Side-chain changes in a minibinder against holo-[acyl-carrier-protein] synthase

The target was holo-[acyl-carrier-protein] synthase from Rickettsiales.

Target sequence: MIYGIGTDIIHIPRIEQLINKYSTKFINRILGKNEITIYQSLSIKQQTNFVAKRFAGKESVAKAIGTGITSSLLLPDIEILNNNLGKPIVYIPNAAKILLNNKKLTEYKIDISLSDDHPLAIAFTVISAST

Starting minibinder sequence: MDVATAARNLLEKVEQAPTNEEAEFSLSQIRDVIRIFASDPPELQRAARRILREGREYVERRRQ

Backbone model:
């Protein structure tokens, strides 16, 4: 059973401009701790794409949960980290897990796909569960 | 800097944009900062959303 889906499309230059203007303040409001470590290891070119894809990804996750990004579900609280095969894995905060459990989703999966083709980045999230 | 200040600065770019496409670009950035600064106090968030509404109305009139 599909509980929810979320999509998001972002114009990479839009995010690039905001990064250039707000720098550290901007990054810390989008990326979680583990993502910041990865971000800091990337070239400047790779950093912009990384942030844009994570922003689109987290928007899509929040839409699939049903709340969107709010004061109760912040961008840094959602982390998207690649496994050894390069597959993105979604980690959500306890508050979001509690929300899904209250909807009787005790066994659920969150799957995400990220893609980019300048100037666009796209994310698609599916939350599925056993009935 | 807070979300209301960021939104106001971006609204100025919306109003100064030479084309509808550039105005839409800056308008979308107002939406971006509202989400990015979601932890800012509610009164600042409400101010930013009013600014977003002003920007939407400006772009709509410009298209007429």

All structures and all shifts in binding described here were predicted by computation, and none was checked by experiment.

1. S39G left predicted affinity about the same as that of the starting sequence, which remained the working design. Ser39, in the loop after the binder's second helix, had donated or accepted a hydrogen bond with target Arg29 and rested against target Leu74. Glycine gave up the hydrogen bond and only grazed the leucine. The bond apparently contributed little, as is common where water can serve as an alternative partner.

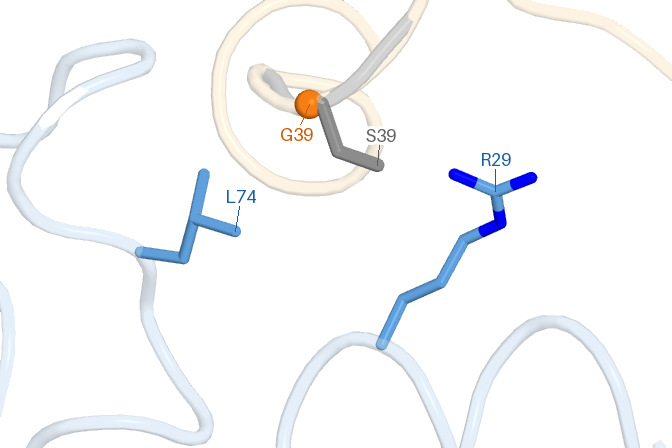
S39G is shown with target Arg29 and Leu74, with the old side chain in gray, the new one in orange and the target's residues in blue. The close-ups each come from a single predicted structure, whose polar contacts are dashed; a bond that most other predictions lack is treated as absent in the text.

2. V33M, in the binder's second helix, made no appreciable difference to predicted binding and was not kept. Valine had touched target Leu18, while the longer methionine also reached target Tyr22 and Phe26. Binder Asp32 meanwhile lost its contact with Leu18. The wider hydrophobic contact may have been offset by the cost of ordering a flexible side chain.

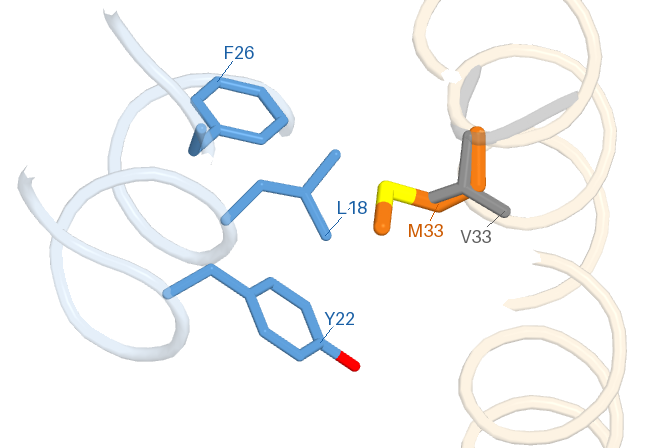
V33M is shown beside target Leu18, Tyr22 and Phe26.

3. S28G was predicted to improve binding, and this variant became the working design. Ser28, in the second helix, had lain against target Arg14, which glycine scarcely touched. Nearby, binder Asp32 exchanged contact with target Leu18 for Ile15, and binder Arg35 gained contact with target Phe55. Binder Arg31 also came near the like charge of Arg14. Removing the side chain may have let the helix settle more favorably against the target, enough to outweigh that repulsion and glycine's low helix propensity.

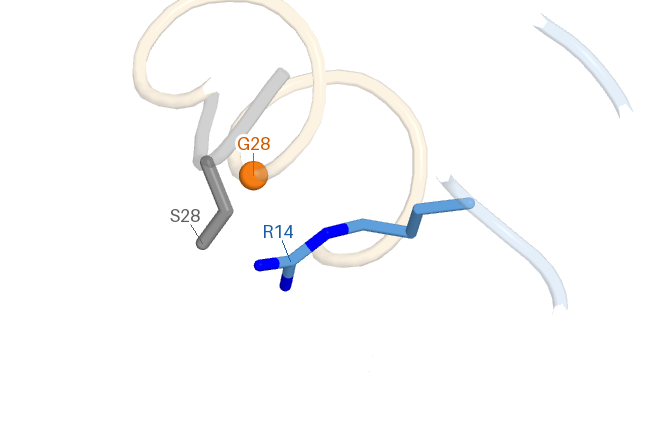
S28G is shown next to target Arg14.

4. With G28W, predicted affinity fell sharply, so glycine was retained. Tryptophan restored direct contact with target Arg14, but binder Asp32 lost its contact with target Ile15, and binder Arg31 no longer lay near Arg14. Although an indole ring can stack well on arginine, the order of preference here was glycine, then serine, then tryptophan. That order suggested a position with little room, where bulk disturbed the seating of the helix.

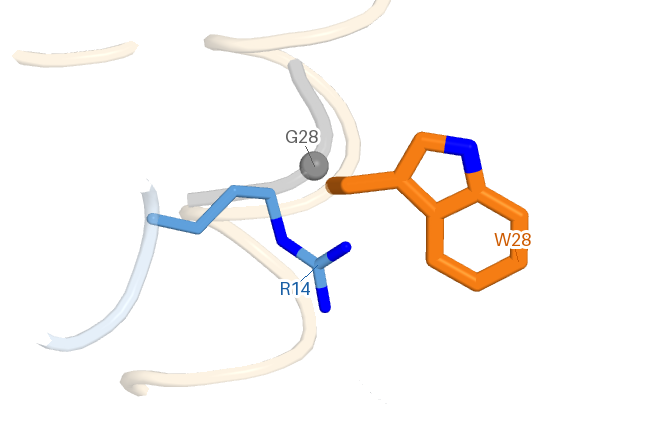
G28W is shown with target Arg14.

5. D32Q was expected to hurt binding severely and was set aside. Asp32, in the second helix, had formed a salt bridge with target Arg14 while touching target Ile15 and Phe55. Glutamine kept both nonpolar contacts and added target Leu18, but had no charge to pair with the arginine. Binder Phe25 gained a backbone hydrogen bond to Arg14 and lost contact with target Gln17. The new interactions seemed to be poor compensation for the ion pair.

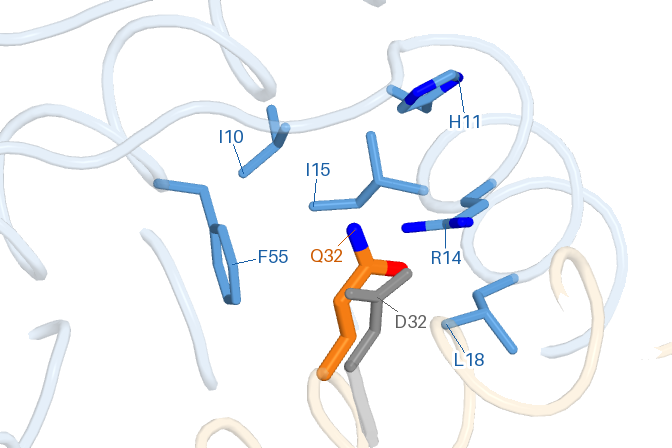
D32Q is shown among target Ile10, His11, Arg14, Ile15, Leu18 and Phe55.

6. F25S gave a much lower predicted affinity than the working design and was discarded. The ring of Phe25, in the second helix, had covered target His11, Pro13, Arg14 and Gln17, whereas serine merely brushed Arg14. Binder Asp32 also lost contact with target Ile15, and binder Lys13 moved away from target Lys21. A small polar group probably could not replace the broad face that phenylalanine offered to the proline ring and its neighbors.

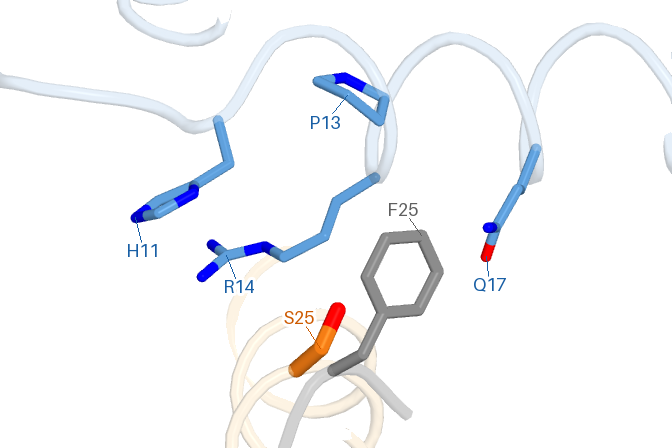
F25S is shown with target His11, Pro13, Arg14 and Gln17.

7. F25L was predicted to impair binding greatly, and phenylalanine stayed. Leucine lay against target Arg14 but did not reach His11, Pro13 or Gln17, and binder Asp32 shifted from target Ile15 to Leu18. Taken with the serine variant, this implied that hydrophobicity alone was insufficient at position 25. The site appeared to need the reach and flat shape of an aromatic ring.

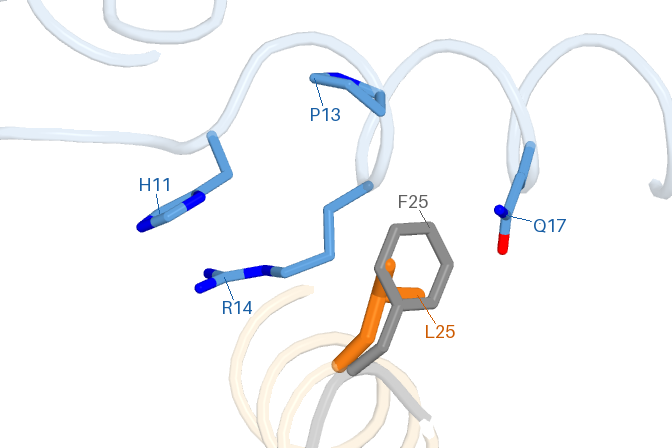
F25L is shown against target His11, Pro13, Arg14 and Gln17.

8. For Q29I, predicted affinity dropped steeply, and the change was not adopted. Binder Gln29, in the second helix, had made hydrogen bonds to the backbone of target Arg14 and to target Gln17, besides touching Arg14 and Leu18. Isoleucine contacted the same residues but its side chain could form no hydrogen bonds, and binder Asp32 lost contact with target Ile15. The amide had probably been satisfying polar groups that a hydrocarbon could only cover.

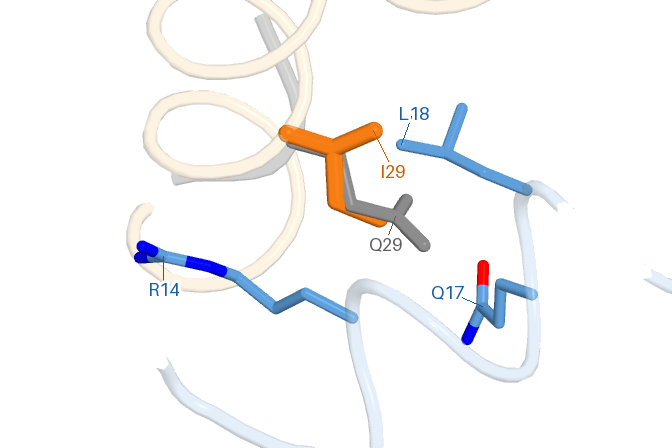
Q29I is shown near target Arg14, Gln17 and Leu18.

9. D32S lowered predicted affinity by a large margin, so aspartate was kept. Serine lost the salt bridge with target Arg14 and the contact with target Ile15, retaining only Phe55. Binder Arg35 picked up a contact with target Ile69. Since a shorter neutral residue had now fared as poorly as the longer glutamine, the missing charge was the likeliest common cause.

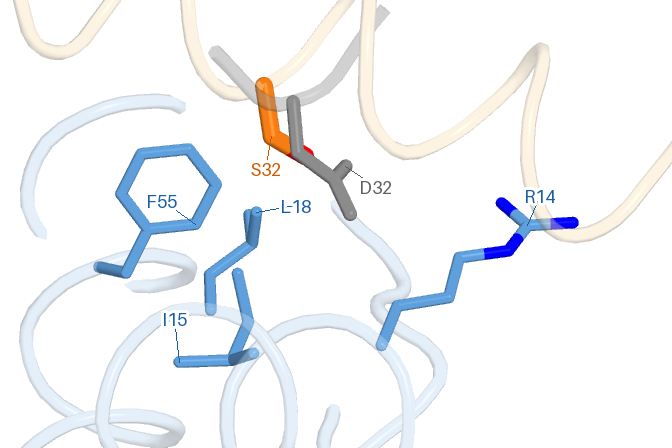
D32S is shown with target Arg14, Ile15, Leu18 and Phe55.

10. I36T was expected to hurt binding badly and was rejected. Ile36, late in the second helix, had occupied a largely hydrophobic pocket formed by target Phe26, Arg29, Ile30, Phe55 and Leu75. Threonine still touched Phe26, Arg29 and Ile30 but fell short of Phe55 and Leu75. Though branched like isoleucine, it presumably left the pocket partly empty and placed a hydroxyl in nonpolar surroundings.

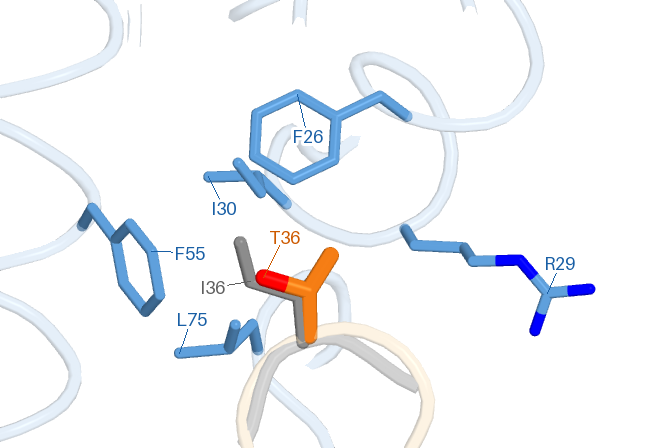
I36T is shown amid target Phe26, Arg29, Ile30, Phe55 and Leu75.

11. N9G had essentially no effect on predicted affinity, and the working design stood. Asn9, in the binder's first helix, had made only glancing contact with target Lys21, and glycine made no consistent contact at all. The asparagine appeared to supply little that could be lost.

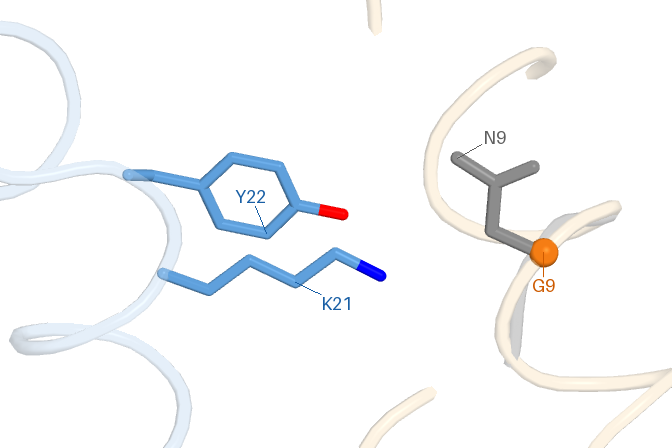
N9G is shown near target Lys21 and Tyr22.

12. With A6I, predicted affinity rose, and the change joined S28G in the working design. Ala6, in the first helix, had hardly reached target Tyr22, whereas isoleucine packed against it. Binder Phe37 also gained contact with target Phe26. The larger nonpolar side chain likely closed a gap beside the tyrosine ring, extending the hydrophobic surface shared by the two proteins.

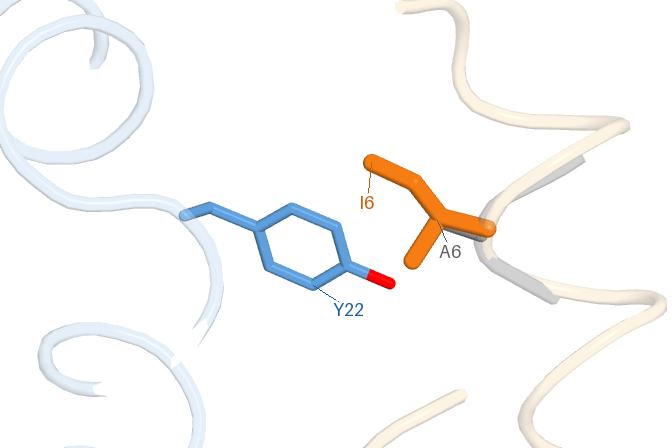
A6I is shown beside target Tyr22.

13. Y58E, in the binder's third helix, was predicted to leave binding about where it was and was not carried forward. Neither tyrosine nor glutamate made lasting contact with the target. Even the exchange of an aromatic ring for a negative charge seemed to matter little away from the interface.

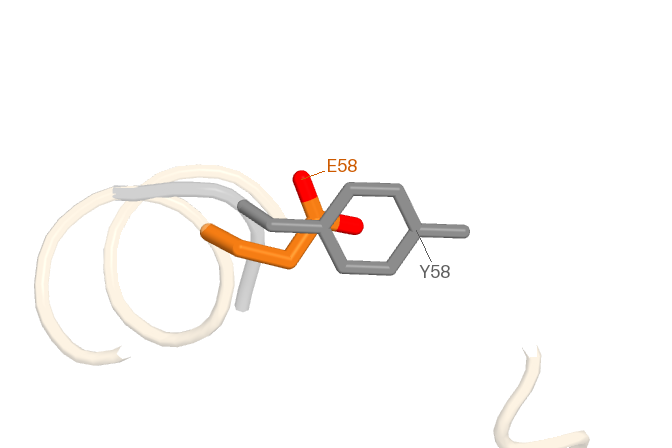
Y58E is shown with no target residue close enough to be drawn.

14. After E15R, predicted affinity was effectively unchanged, so glutamate remained. This position in the binder's first helix had no steady partner on the target with either side chain. The charge reversal was probably too remote from the target's charged groups to be felt.

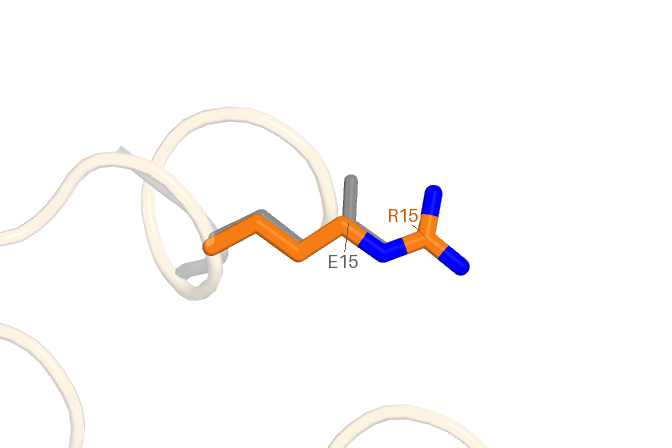
E15R is shown alone, as no target residue lies near enough to draw.

15. N9E was expected neither to help nor to hurt, and it was not retained. In the working design, Asn9 now only skimmed target Tyr22. Glutamate formed a salt bridge with target Lys21 and a hydrogen bond to Tyr22, yet fared no better than asparagine. Together with the glycine variant, this suggested a peripheral position where new polar bonds roughly repaid the cost of displacing water and no more.

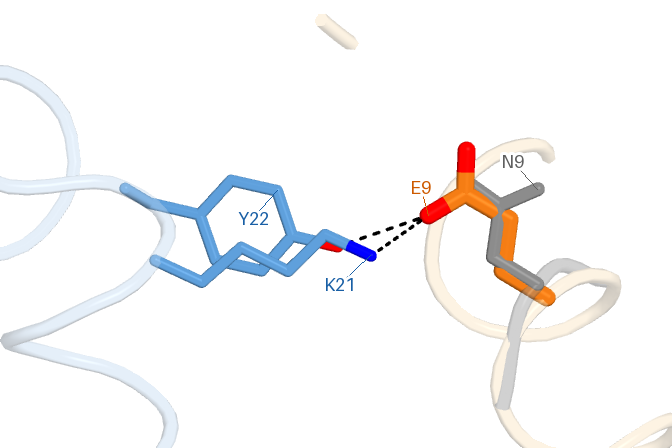
N9E is shown with target Lys21 and Tyr22.

16. Q45R produced no clear shift in predicted binding, and the working design was left as it was. Gln45, in the third helix, had no regular contact with the target. The longer arginine just reached target Ser71, a touch that was presumably too light to matter.

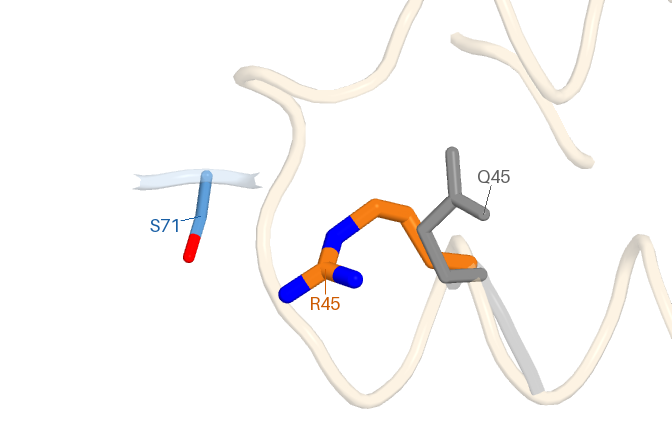
Q45R is shown near target Ser71.

17. E24A held predicted affinity roughly level and was not taken up. Although position 24 adjoined binder Phe25 in the second helix, neither glutamate nor alanine engaged the target consistently. Neighbors along a helix point in different directions, which probably explained why one was so much more tolerant than the other.

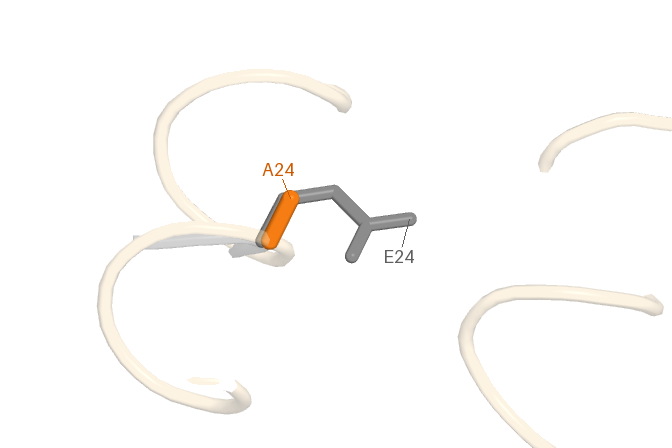
E24A is shown without target residues, none being close enough to draw.

18. D32N was predicted to impair binding markedly, and aspartate again stayed. Asparagine, nearly the same size and shape, preserved the contacts with target Ile15 and Phe55 but not the salt bridge to Arg14. Binder Glu24 and Phe25 gained backbone hydrogen bonds to Arg14, while binder Arg35 lost a salt bridge with target Asp8. This close substitution gave the strongest indication that position 32 depended on its negative charge.

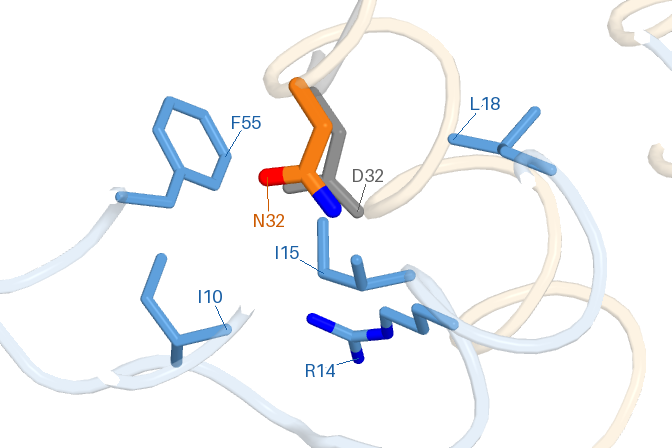
D32N is shown among target Ile10, Arg14, Ile15, Leu18 and Phe55.

19. A38Y left predicted affinity much as before and was not kept. Ala38, in the loop after the second helix, had lightly touched target Ile69, Thr70, Ser71 and Leu74, and tyrosine made fuller contact with each. The contacts did not explain why this brought no gain.

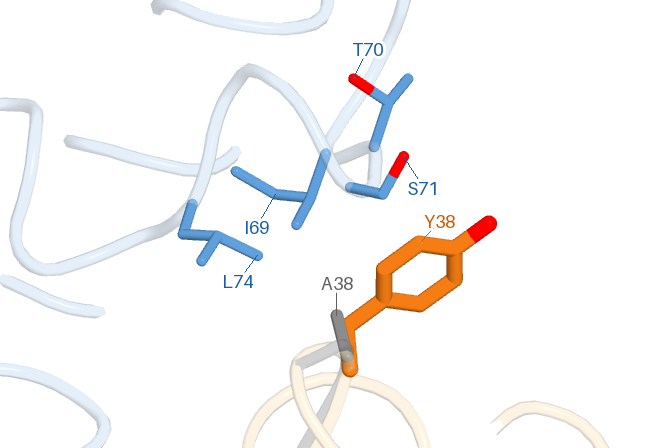
A38Y is shown against target Ile69, Thr70, Ser71 and Leu74.

The best design overall was A6I/S28G, whose predicted affinity was much higher than that of the starting minibinder and whose interface was modelled with confidence.

Final sequence: MDVATIARNLLEKVEQAPTNEEAEFSLGQIRDVIRIFASDPPELQRAARRILREGREYVERRRQ

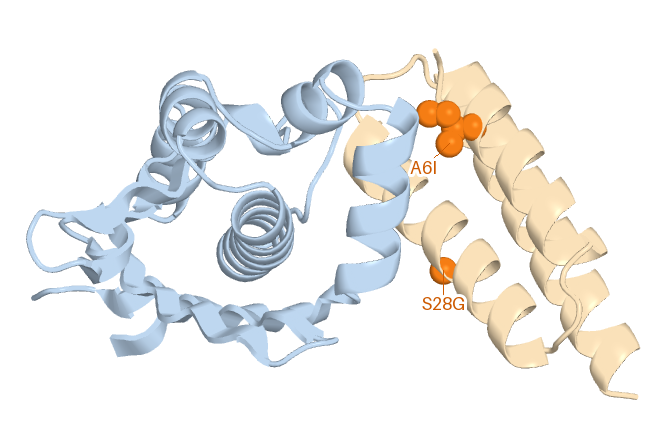
The whole final complex is shown with the target in pale blue, the binder in pale orange and the changed positions, A6I/S28G, as orange spheres.

The predictions favored a binder that engaged this target mainly through its second helix, with much of the recognition centered on target Arg14. They called for an aromatic ring at binder position 25, over target His11, Pro13 and Arg14, and a hydrogen-bonding glutamine at 29, facing the Arg14 backbone and Gln17. Position 32 needed the negative charge of aspartate to pair with Arg14, and position 28 did best with glycine, probably because it left room beside that arginine.

Hydrophobic side chains were favored at two further sites. Isoleucine at binder position 36 filled the pocket lined by target Phe26, Ile30, Phe55 and Leu75, and isoleucine at 6 met target Tyr22. The final model also paired binder Arg35 with target Asp8 and Glu59, and binder Asp40 with target Arg29, although no variant changed those binder residues to test their worth.

The changes to avoid, according to the predictions, were a smaller nonaromatic residue at 25, bulk at 28, a purely nonpolar side chain at 29, a neutral residue at 32 and a smaller polar one at 36. Extra contacts at 9, 33, 38 and 45 brought no clear predicted benefit, and the substitutions tried at 15, 24, 39 and 58 were tolerated without improving the design.